# Refining a minibinder against RNA 2',3'-cyclic phosphodiesterase

The surface that this minibinder covered on bacterial RNA 2',3'-cyclic phosphodiesterase ran from the end of a helix, along a glycine-rich loop and onto neighboring strands.

Target sequence: MARIFIALTPKPELNKIISDLKNDQGKLLYKNAKVNWSRNNQHHITLNFIGSMEPEQKEEMFNDLNQRPPFKNLPIEISNLSYFPNENGQVLVANISLTPRLQTLFNEIEVTVAKIGFGMALKTFRPHITLARFKDKSRPFSELIELDDSISSTMDSLDIYESSFESGKTLHSLIKSYNFE

Starting binder, 94 residues: MVRISKPFNTIVLDNGKFEVEQQEYVVVGKKKTYFLVVIVNGRPLYAGKYDTLEELEEVYDLIIKLYESGSDDFEEELLELARKYGWVREDDDD

Predicted starting complex, target first:
Amino acid sequence: MARIFIALTPKPELNKIISDLKNDQGKLLYKNAKVNWSRNNQHHITLNFIGSMEPEQKEEMFNDLNQRPPFKNLPIEISNLSYFPNENGQVLVANISLTPRLQTLFNEIEVTVAKIGFGMALKTFRPHITLARFKDKSRPFSELIELDDSISSTMDSLDIYESSFESGKTLHSLIKSYNFE
Amino acid sequence: MVRISKPFNTIVLDNGKFEVEQQEYVVVGKKKTYFLVVIVNGRPLYAGKYDTLEELEEVYDLIIKLYESGSDDFEEELLELARKYGWVREDDDD
Repeated sequence: MARIFIALTPKPELNKIISDLKNDQGKLLYKNAKVNWSRNNQHHITLNFIGSMEPEQKEEMFNDLNQRPPFKNLPIEISNLSYFPNENGQVLVANISLTPRLQTLFNEIEVTVAKIGFGMALKTFRPHITLARFKDKSRPFSELIELDDSISSTMDSLDIYESSFESGKTLHSLIKSYNFE
Repeated sequence: MVRISKPFNTIVLDNGKFEVEQQEYVVVGKKKTYFLVVIVNGRPLYAGKYDTLEELEEVYDLIIKLYESGSDDFEEELLELARKYGWVREDDDD
């Protein structure tokens, strides 16, 4: 069964900046590393990874989200790159500044998911966009890569994706979207 | 003080307020399943799934006793109960 997750999706302009950033990092710091770069059309900030859902559970979630007041347009900021979950991690991420509005959105989604009968993650929320995954430890050592200028954007919607694996690759299908104001 | 409200599904704690939302059960695939959720200041700190109402009530009583004890470590202790009796998802698809 396909797996469901709730996320924020970069606008095309931000997506281009992220894509360029990945290309620059690949040429500069990771030329000799075995790197699996994320797909440029799959950049996202995960708010909640749910997993398999029965159709009735999906309908209940959609009804609950439809009844809530719309969220205001959500500013986000990319401040640095790092390994995830720590300097020994095998994932390179762009870190998103955690604001009260982003934390509130995350909490509201956690409540919605818990109330429809799923467990909870018990994790501190660390918003990020996955840039790359590494297969071995040959990568350059780096604790944090500061950006010369922070990258600011806004998110326009709360998106619900279905993730599936077909022909050796991961596909993300948008199944529902709730516009911010 | 809030006494037991049965059957129940959701406990909400906001700024020391204690609320209970009742829902007898959720049917998943024609099997009754009982869910218990504890929300503290807008965040779920406990979620559990049970086959019987008796199992849910036993956990509910533990959580109520913990809350009524006035522990300064309530949230940490509640999370420990979640690890012991609750349903914690392992989320490795980031």

The binder's strands lay against target Glu110, Val111, Ala114 and Lys115 in the helix and extended over the loop that began at Gly117. The binder's tail followed that loop to Lys123 and also reached target Asn48, Phe49 and Arg133.

All structures and binding outcomes here were computed predictions, not measurements. Each design was compared with the reference, meaning the best design up to that point.

## The fourth strand and the tail

With leucine 45 changed to glutamine and arginine 89 to asparagine, predicted binding appeared diminished. Binder Leu45 had only grazed target Met120, whereas Arg89 had hydrogen-bonded to target Asn48 and the backbone of Phe49, Gly119 and Met120. The variant could not be placed reliably on the target, but asparagine was probably too short to span those partners.

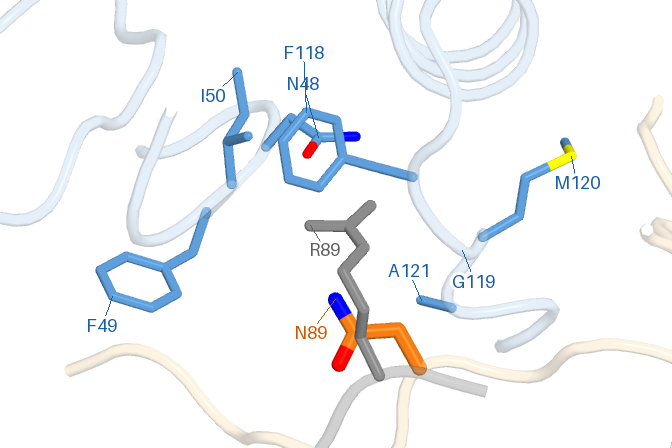
Arginine 89 to asparagine near target Asn48, Phe49 and Gly119, with the old side chain gray, the new one orange and target residues blue. In every panel, a dashed line is a polar contact in that particular model; the text goes by what most predictions agree on, which may be fewer bonds.

Changing isoleucine 39 to glutamine and arginine 89 to leucine seemed to lower predicted affinity. Binder Ile39 had rested against target Val111, a nonpolar pairing less suited to glutamine, and leucine could offer none of arginine's side-chain hydrogen bonds. Either change could have been responsible, and no trustworthy bound structure emerged.

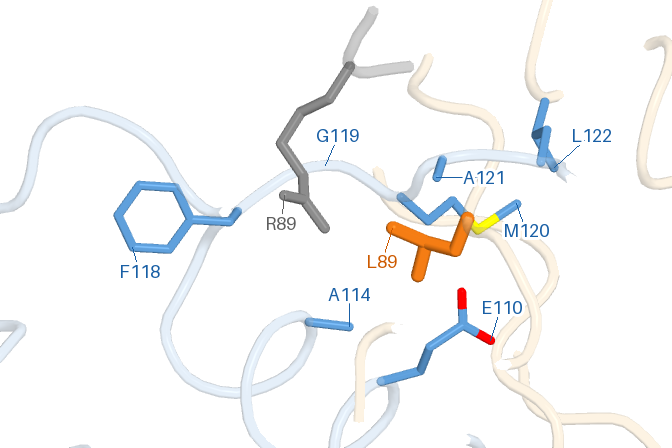
Arginine 89 to leucine, overlaid on the earlier design's pose, near target Phe118, Gly119 and Met120.

For leucine 45 to lysine, the computed verdict was neutral for binding, and the start remained the reference. Both side chains merely brushed target Met120. This tolerance suggested that the first design had suffered mainly at position 89, although glutamine 45 was never tested alone.

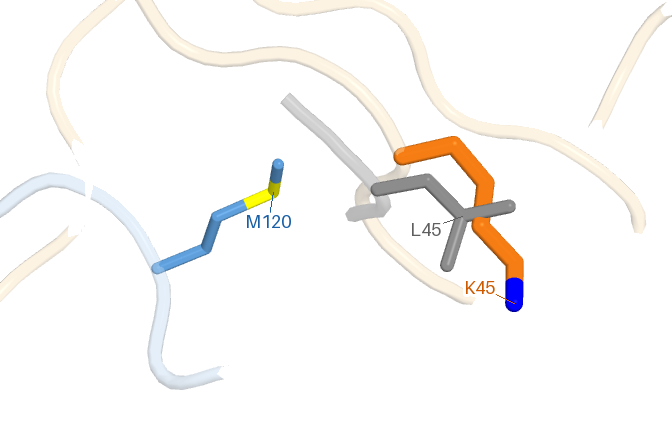
Leucine 45 to lysine beside target Met120.

## Where the target's helix meets its loop

The variant with phenylalanine 35 changed to histidine and proline 44 to leucine was predicted to be a far stronger binder than the reference. Binder His35 lay against target Gly117, as phenylalanine had. Leu44 kept proline's contacts with target Glu110 and Ala114 but exchanged Val111 for Met120, while binder Phe8 also met Ala114.

Leucine plausibly bridged the target's helix and loop, and it supplied the backbone NH that proline lacks, which generally suits a strand. Neither change was tested separately, and both were carried forward.

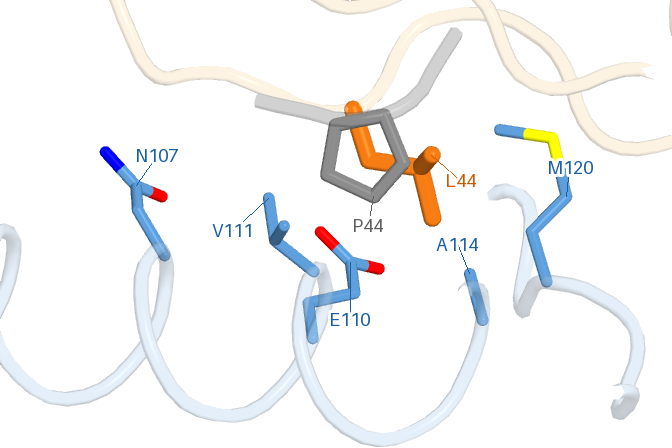
Proline 44 to leucine among target Glu110, Val111, Ala114 and Met120.

In the tryptophan 87 to glutamine variant, the modeled interaction was strengthened. Tryptophan had lain across target Gly117, Phe118 and Gly119. Glutamine kept the backbone pairing with target Met120 and added hydrogen bonds to the backbone of Gly117 and Gly119. Glycine leaves its backbone accessible, so an amide may have suited this loop better than a bulky ring. Elsewhere, binder Glu21 gained a salt bridge with target Lys115, while binder Phe8 and Val37 lost helix contacts. This design became the reference.

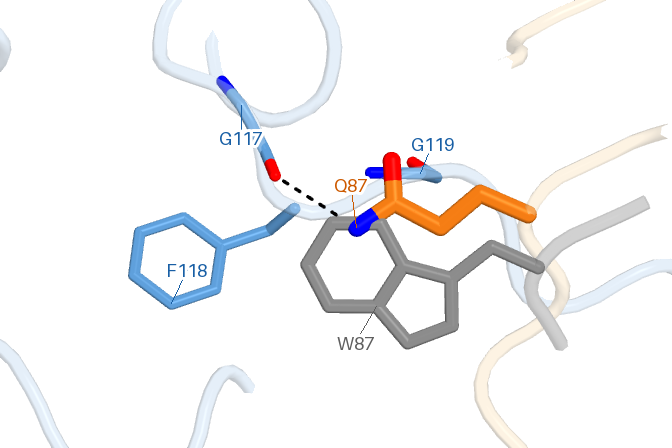
Tryptophan 87 to glutamine against target Gly117, Phe118 and Gly119.

## The second strand and the tip of the tail

Our model estimated that changing tyrosine 25 to histidine and valine 27 to asparagine left binding about the same. Binder Tyr25 had hydrogen-bonded to target Gln57 and the Ile116 backbone while leaning on Ile116 and Gly117. Histidine bonded instead to target Glu60 and the Lys115 backbone, perhaps an even trade. Position 27 made no lasting contact in either form, and neither change was kept.

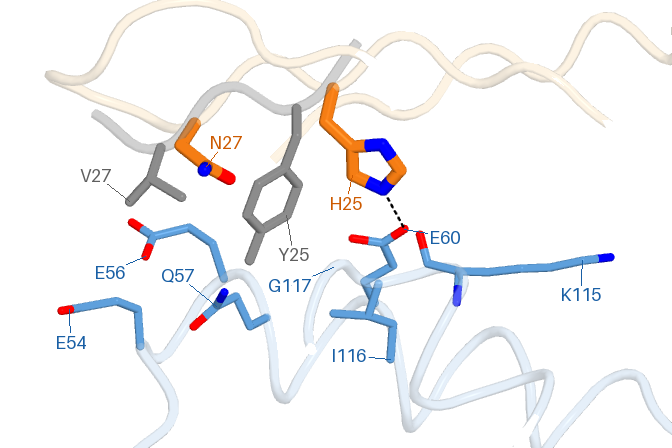
Tyrosine 25 to histidine and valine 27 to asparagine, with target Gln57, Glu60, Lys115 and Ile116.

With aspartate 92 changed to glutamate and aspartate 94 to asparagine, predicted binding appeared unaffected. The longer Glu92 formed a salt bridge with target Arg3 and settled against Phe49, which aspartate had only skimmed. Position 94 traded target His128 and Arg133 for Phe5, Thr46 and Phe49. A probably mobile chain end seemed to find new partners without net benefit, and the reference stood.

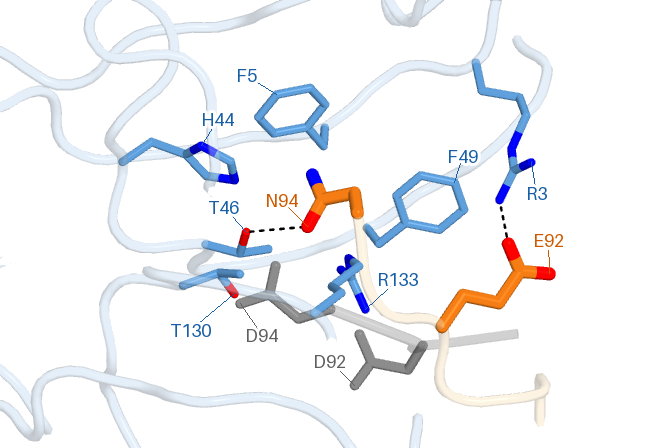
Aspartate 92 to glutamate and aspartate 94 to asparagine near target Arg3, Phe5, Thr46 and Phe49.

## Around target Met120 and the adjoining helix

Changing alanine 47 to serine and valine 88 to serine seemed to diminish computed affinity. Ser47 stayed against target Gly119 and Met120 and added a hydrogen bond to the Phe118 backbone, while Ser88 still touched target Leu122. However, binder Gln87 lost its bonds to target Gly117 and Gly119, and binder Arg89 lost its bond to Phe118. The new hydroxyl at 47 may have competed with this network, or serine may have covered Leu122 less well than valine.

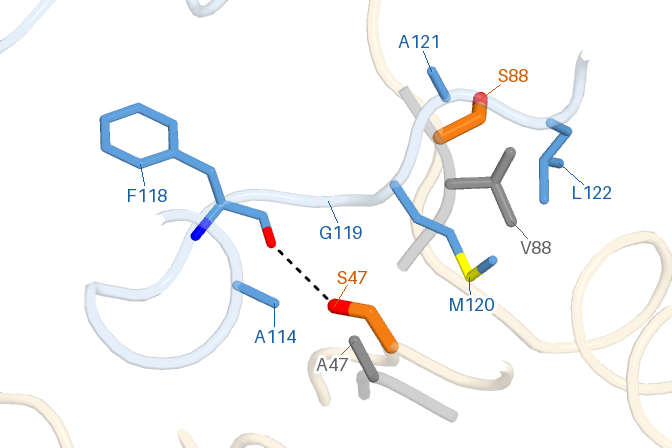
Alanine 47 to serine and valine 88 to serine beside target Phe118, Gly119, Met120 and Leu122.

For tyrosine 46 to phenylalanine together with tyrosine 60 to arginine, the predicted effect on binding was stabilizing. Position 46 only grazed target Met120 before and after, and position 60, in the binder's first helix, had no persistent target contact, so their own contacts did not explain the result. The effect may have been indirect: binder His35 gained a hydrogen bond to the target's Lys115 backbone and binder Val37 met Ala114 and Lys115, although binder Tyr25 lost its bond to Ile116. Both changes entered the reference.

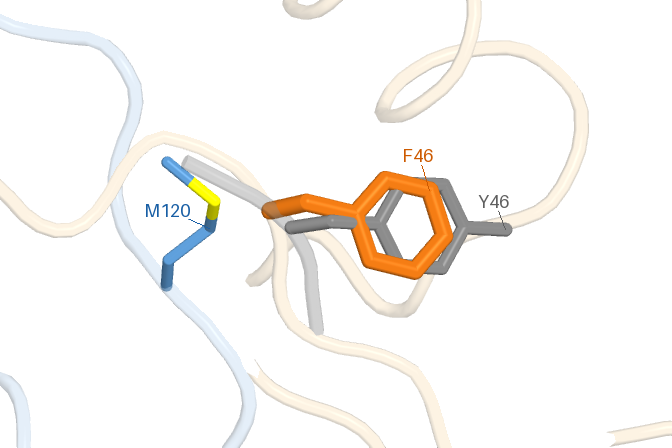
Tyrosine 46 to phenylalanine near target Met120.

The design changing valine 37 to isoleucine and arginine 89 to glycine was a far weaker predicted binder than the reference. Ile37 retained valine's contacts with target Ala114 and Lys115. Gly89 kept only the backbone pairing with target Met120, giving up Asn48, Phe49 and Phe118. The binder also shifted, and its Glu21 lost the salt bridge to Lys115. Removal of arginine seemed the likelier cause, though extra bulk at 37 could have contributed.

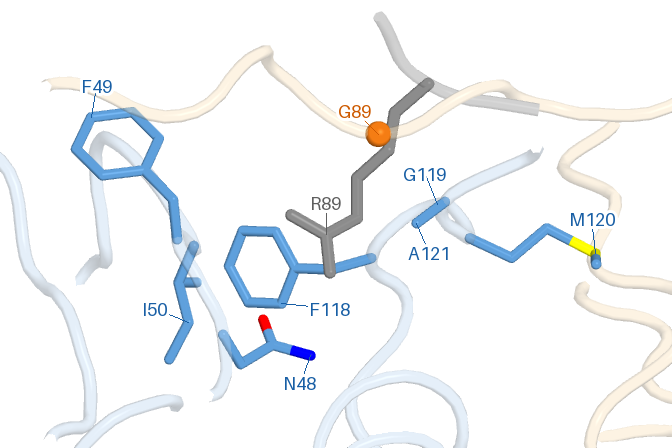
Arginine 89 to glycine with target Asn48, Phe49, Phe118 and Met120.

In the arginine 43 to lysine variant, the computed interaction was preserved. This fourth-strand residue gave up a hydrogen bond with target Gln103 and rested on Asn107 instead. Binder Gly42 lost its bond to Asn107, while binder Arg89 gained a salt bridge with target Glu110. The exchanges apparently balanced, and the reference kept arginine.

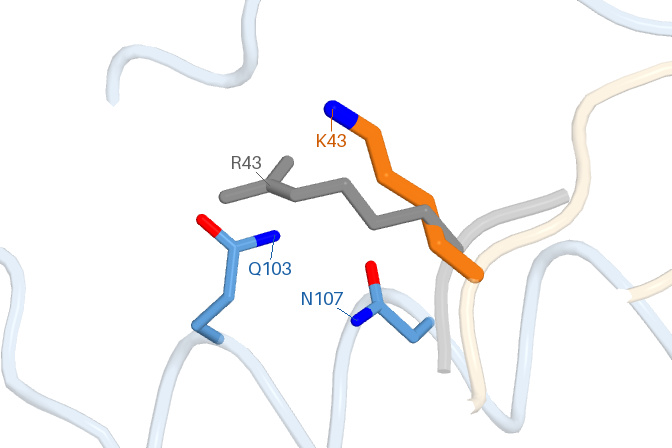
Arginine 43 to lysine beside target Gln103 and Asn107.

Our model estimated that changing leucine 44 to isoleucine and alanine 47 to histidine greatly diminished binding. Leu44 had contacted target Glu110, Val111, Ala114 and Met120, whereas Ile44 met only Asn107 and Met120. His47 stayed on target Met120 but left Gly119 for Ala114. The binder moved, breaking its Glu21 salt bridge with target Lys115. A ring may not have fitted where alanine sat close to the loop, and isoleucine's earlier branching may have altered the fit against the helix.

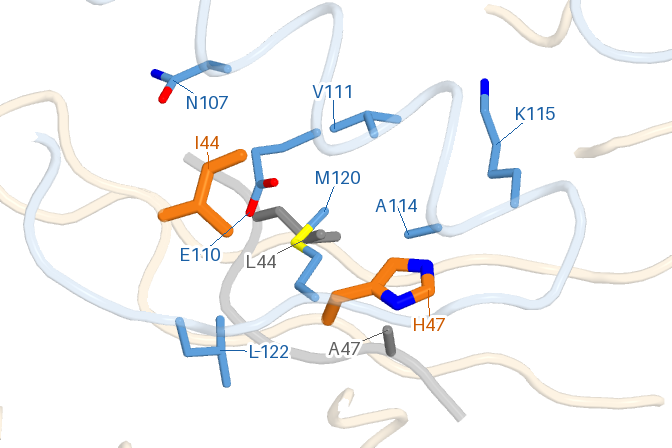
Leucine 44 to isoleucine and alanine 47 to histidine among target Asn107, Glu110, Ala114 and Met120.

## The margins and center of the interface

With serine 5 and arginine 43 both changed to asparagine, modeled binding appeared reduced. Position 5, in the first strand, had no stable target partner either way. Asn43 hydrogen-bonded to target Asn107 in place of Gln103. Since lysine had been tolerated without the Gln103 bond, length or positive charge may have mattered at 43, but an effect from position 5 could not be excluded.

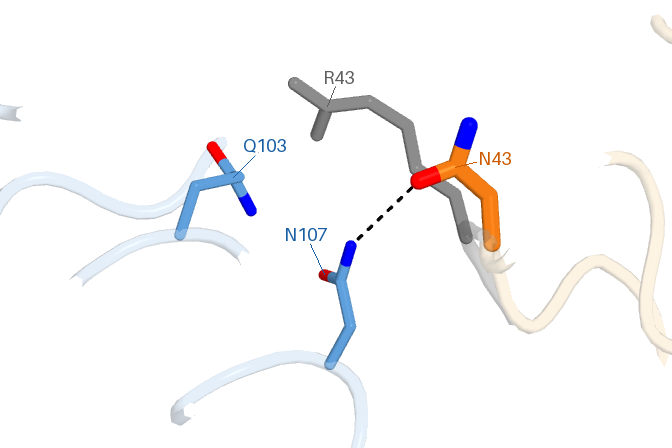
Arginine 43 to asparagine beside target Gln103 and Asn107.

Changing aspartate 91 to tyrosine seemed to leave predicted affinity intact. The ring kept this tail position's contact with target Lys123 and extended to Ala121. Binder Asp94 gained a salt bridge with target Arg133, but binder Val2 and Gly42 lost contacts, possibly offsetting the gains. The change was not retained.

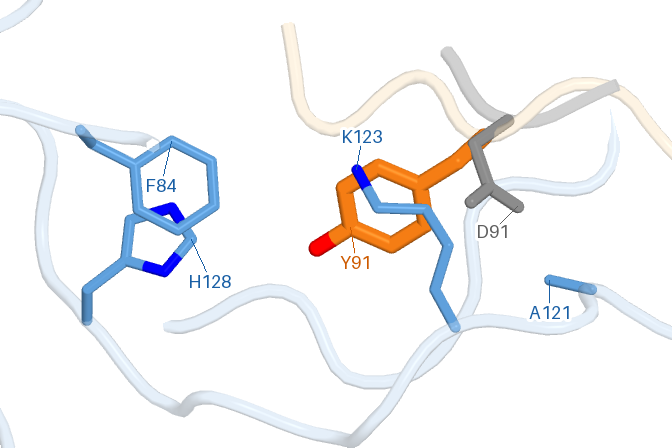
Aspartate 91 to tyrosine near target Ala121 and Lys123.

For isoleucine 4 to asparagine with glutamine 23 to arginine, the computed verdict was stabilizing for binding. Asn4, in a loop, stayed against target Glu60 and added a hydrogen bond through its own backbone. On the second strand, Gln23 had scarcely reached target Glu60 and Lys115, whereas Arg23 lay along Lys115 and bonded to its backbone, despite their like charges.

Binder Arg3 also gained a salt bridge with target Asp64, and binder Ser5 and Tyr25 bonded to the target's Lys115 backbone and Gln57, respectively. This polar network probably outweighed contacts lost by binder Val2, Tyr25 and His35. Both changes were carried forward.

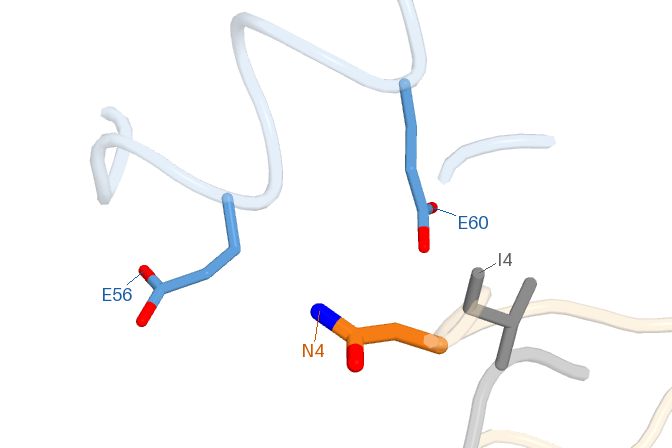
Isoleucine 4 to asparagine near target Glu56 and Glu60, with the old binder overlaid on the new pose.

The variant changing leucine 44 to methionine and alanine 47 to leucine was expected to bind far more weakly than the reference. Leu44 had linked target Glu110, Ala114 and Met120, and Ala47 had nestled against target Gly119 and Met120. No dependable bound arrangement was found for the variant. Crowding at 47 would have fitted the earlier histidine result, but both designs also replaced Leu44.

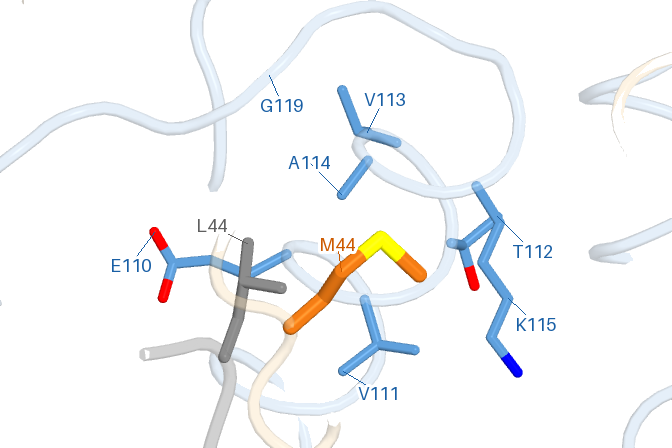
Leucine 44 to methionine, overlaid on the earlier design's pose, near target Glu110, Val111 and Ala114.

When arginine 89 was changed to histidine and aspartate 91 to tyrosine, the predicted interaction was weakened. His89 kept bonds to the backbone of target Phe49 and Met120 but lost Asn48 and Phe118. Tyr91 leaned on target Phe49, which aspartate had only brushed, and binder Gln87 lost its bonds to the loop glycines. Because Tyr91 alone had been neutral in an earlier reference, histidine was the likelier cause.

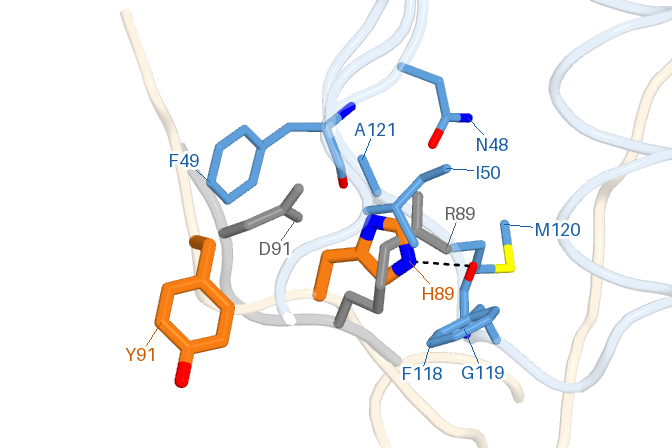
Arginine 89 to histidine and aspartate 91 to tyrosine near target Asn48, Phe49, Phe118 and Met120.

## The whole interface

The best design overall was the one that introduced Asn4 and Arg23, on top of His35, Leu44, Phe46, Arg60 and Gln87. Its predicted binding was far better than that of the start, and its interface was modeled with confidence.

Final binder: MVRNSKPFNTIVLDNGKFEVEQREYVVVGKKKTYHLVVIVNGRLLFAGKYDTLEELEEVRDLIIKLYESGSDDFEEELLELARKYGQVREDDDD

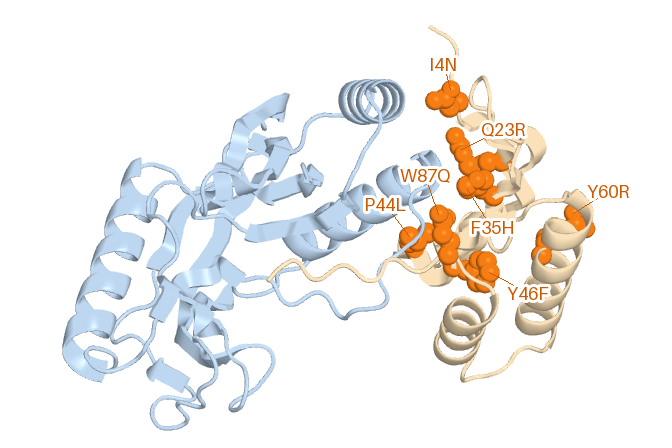
The final complex, with the target pale blue, the binder pale orange and side chains that differed from the start as orange spheres.

The predictions favored a closely fitted nonpolar center: binder Val37 and Ile39 on the target's helix, leucine at 44 between that helix and Met120, and a small alanine at 47 against the loop. In the tail, they favored polar side chains that could reach exposed target backbone, namely glutamine at 87 and arginine at 89, with Val88 covering target Leu122. At the margins, the preferred design placed binder Glu21 and Arg23 around target Lys115, polar residues near target Glu60 and Asp64, and a long, positive side chain at 43.

Positions 25, 27, 45, 91, 92 and 94 each tolerated a change without predicted gain. The predictions argued against replacing Arg89, shortening residue 43, or putting bulk or a hydroxyl at 47, although each warning came from paired changes. They favored keeping the close fit around target Met120 and the hydrogen bonds along its loop over adding contacts at the tip of the tail.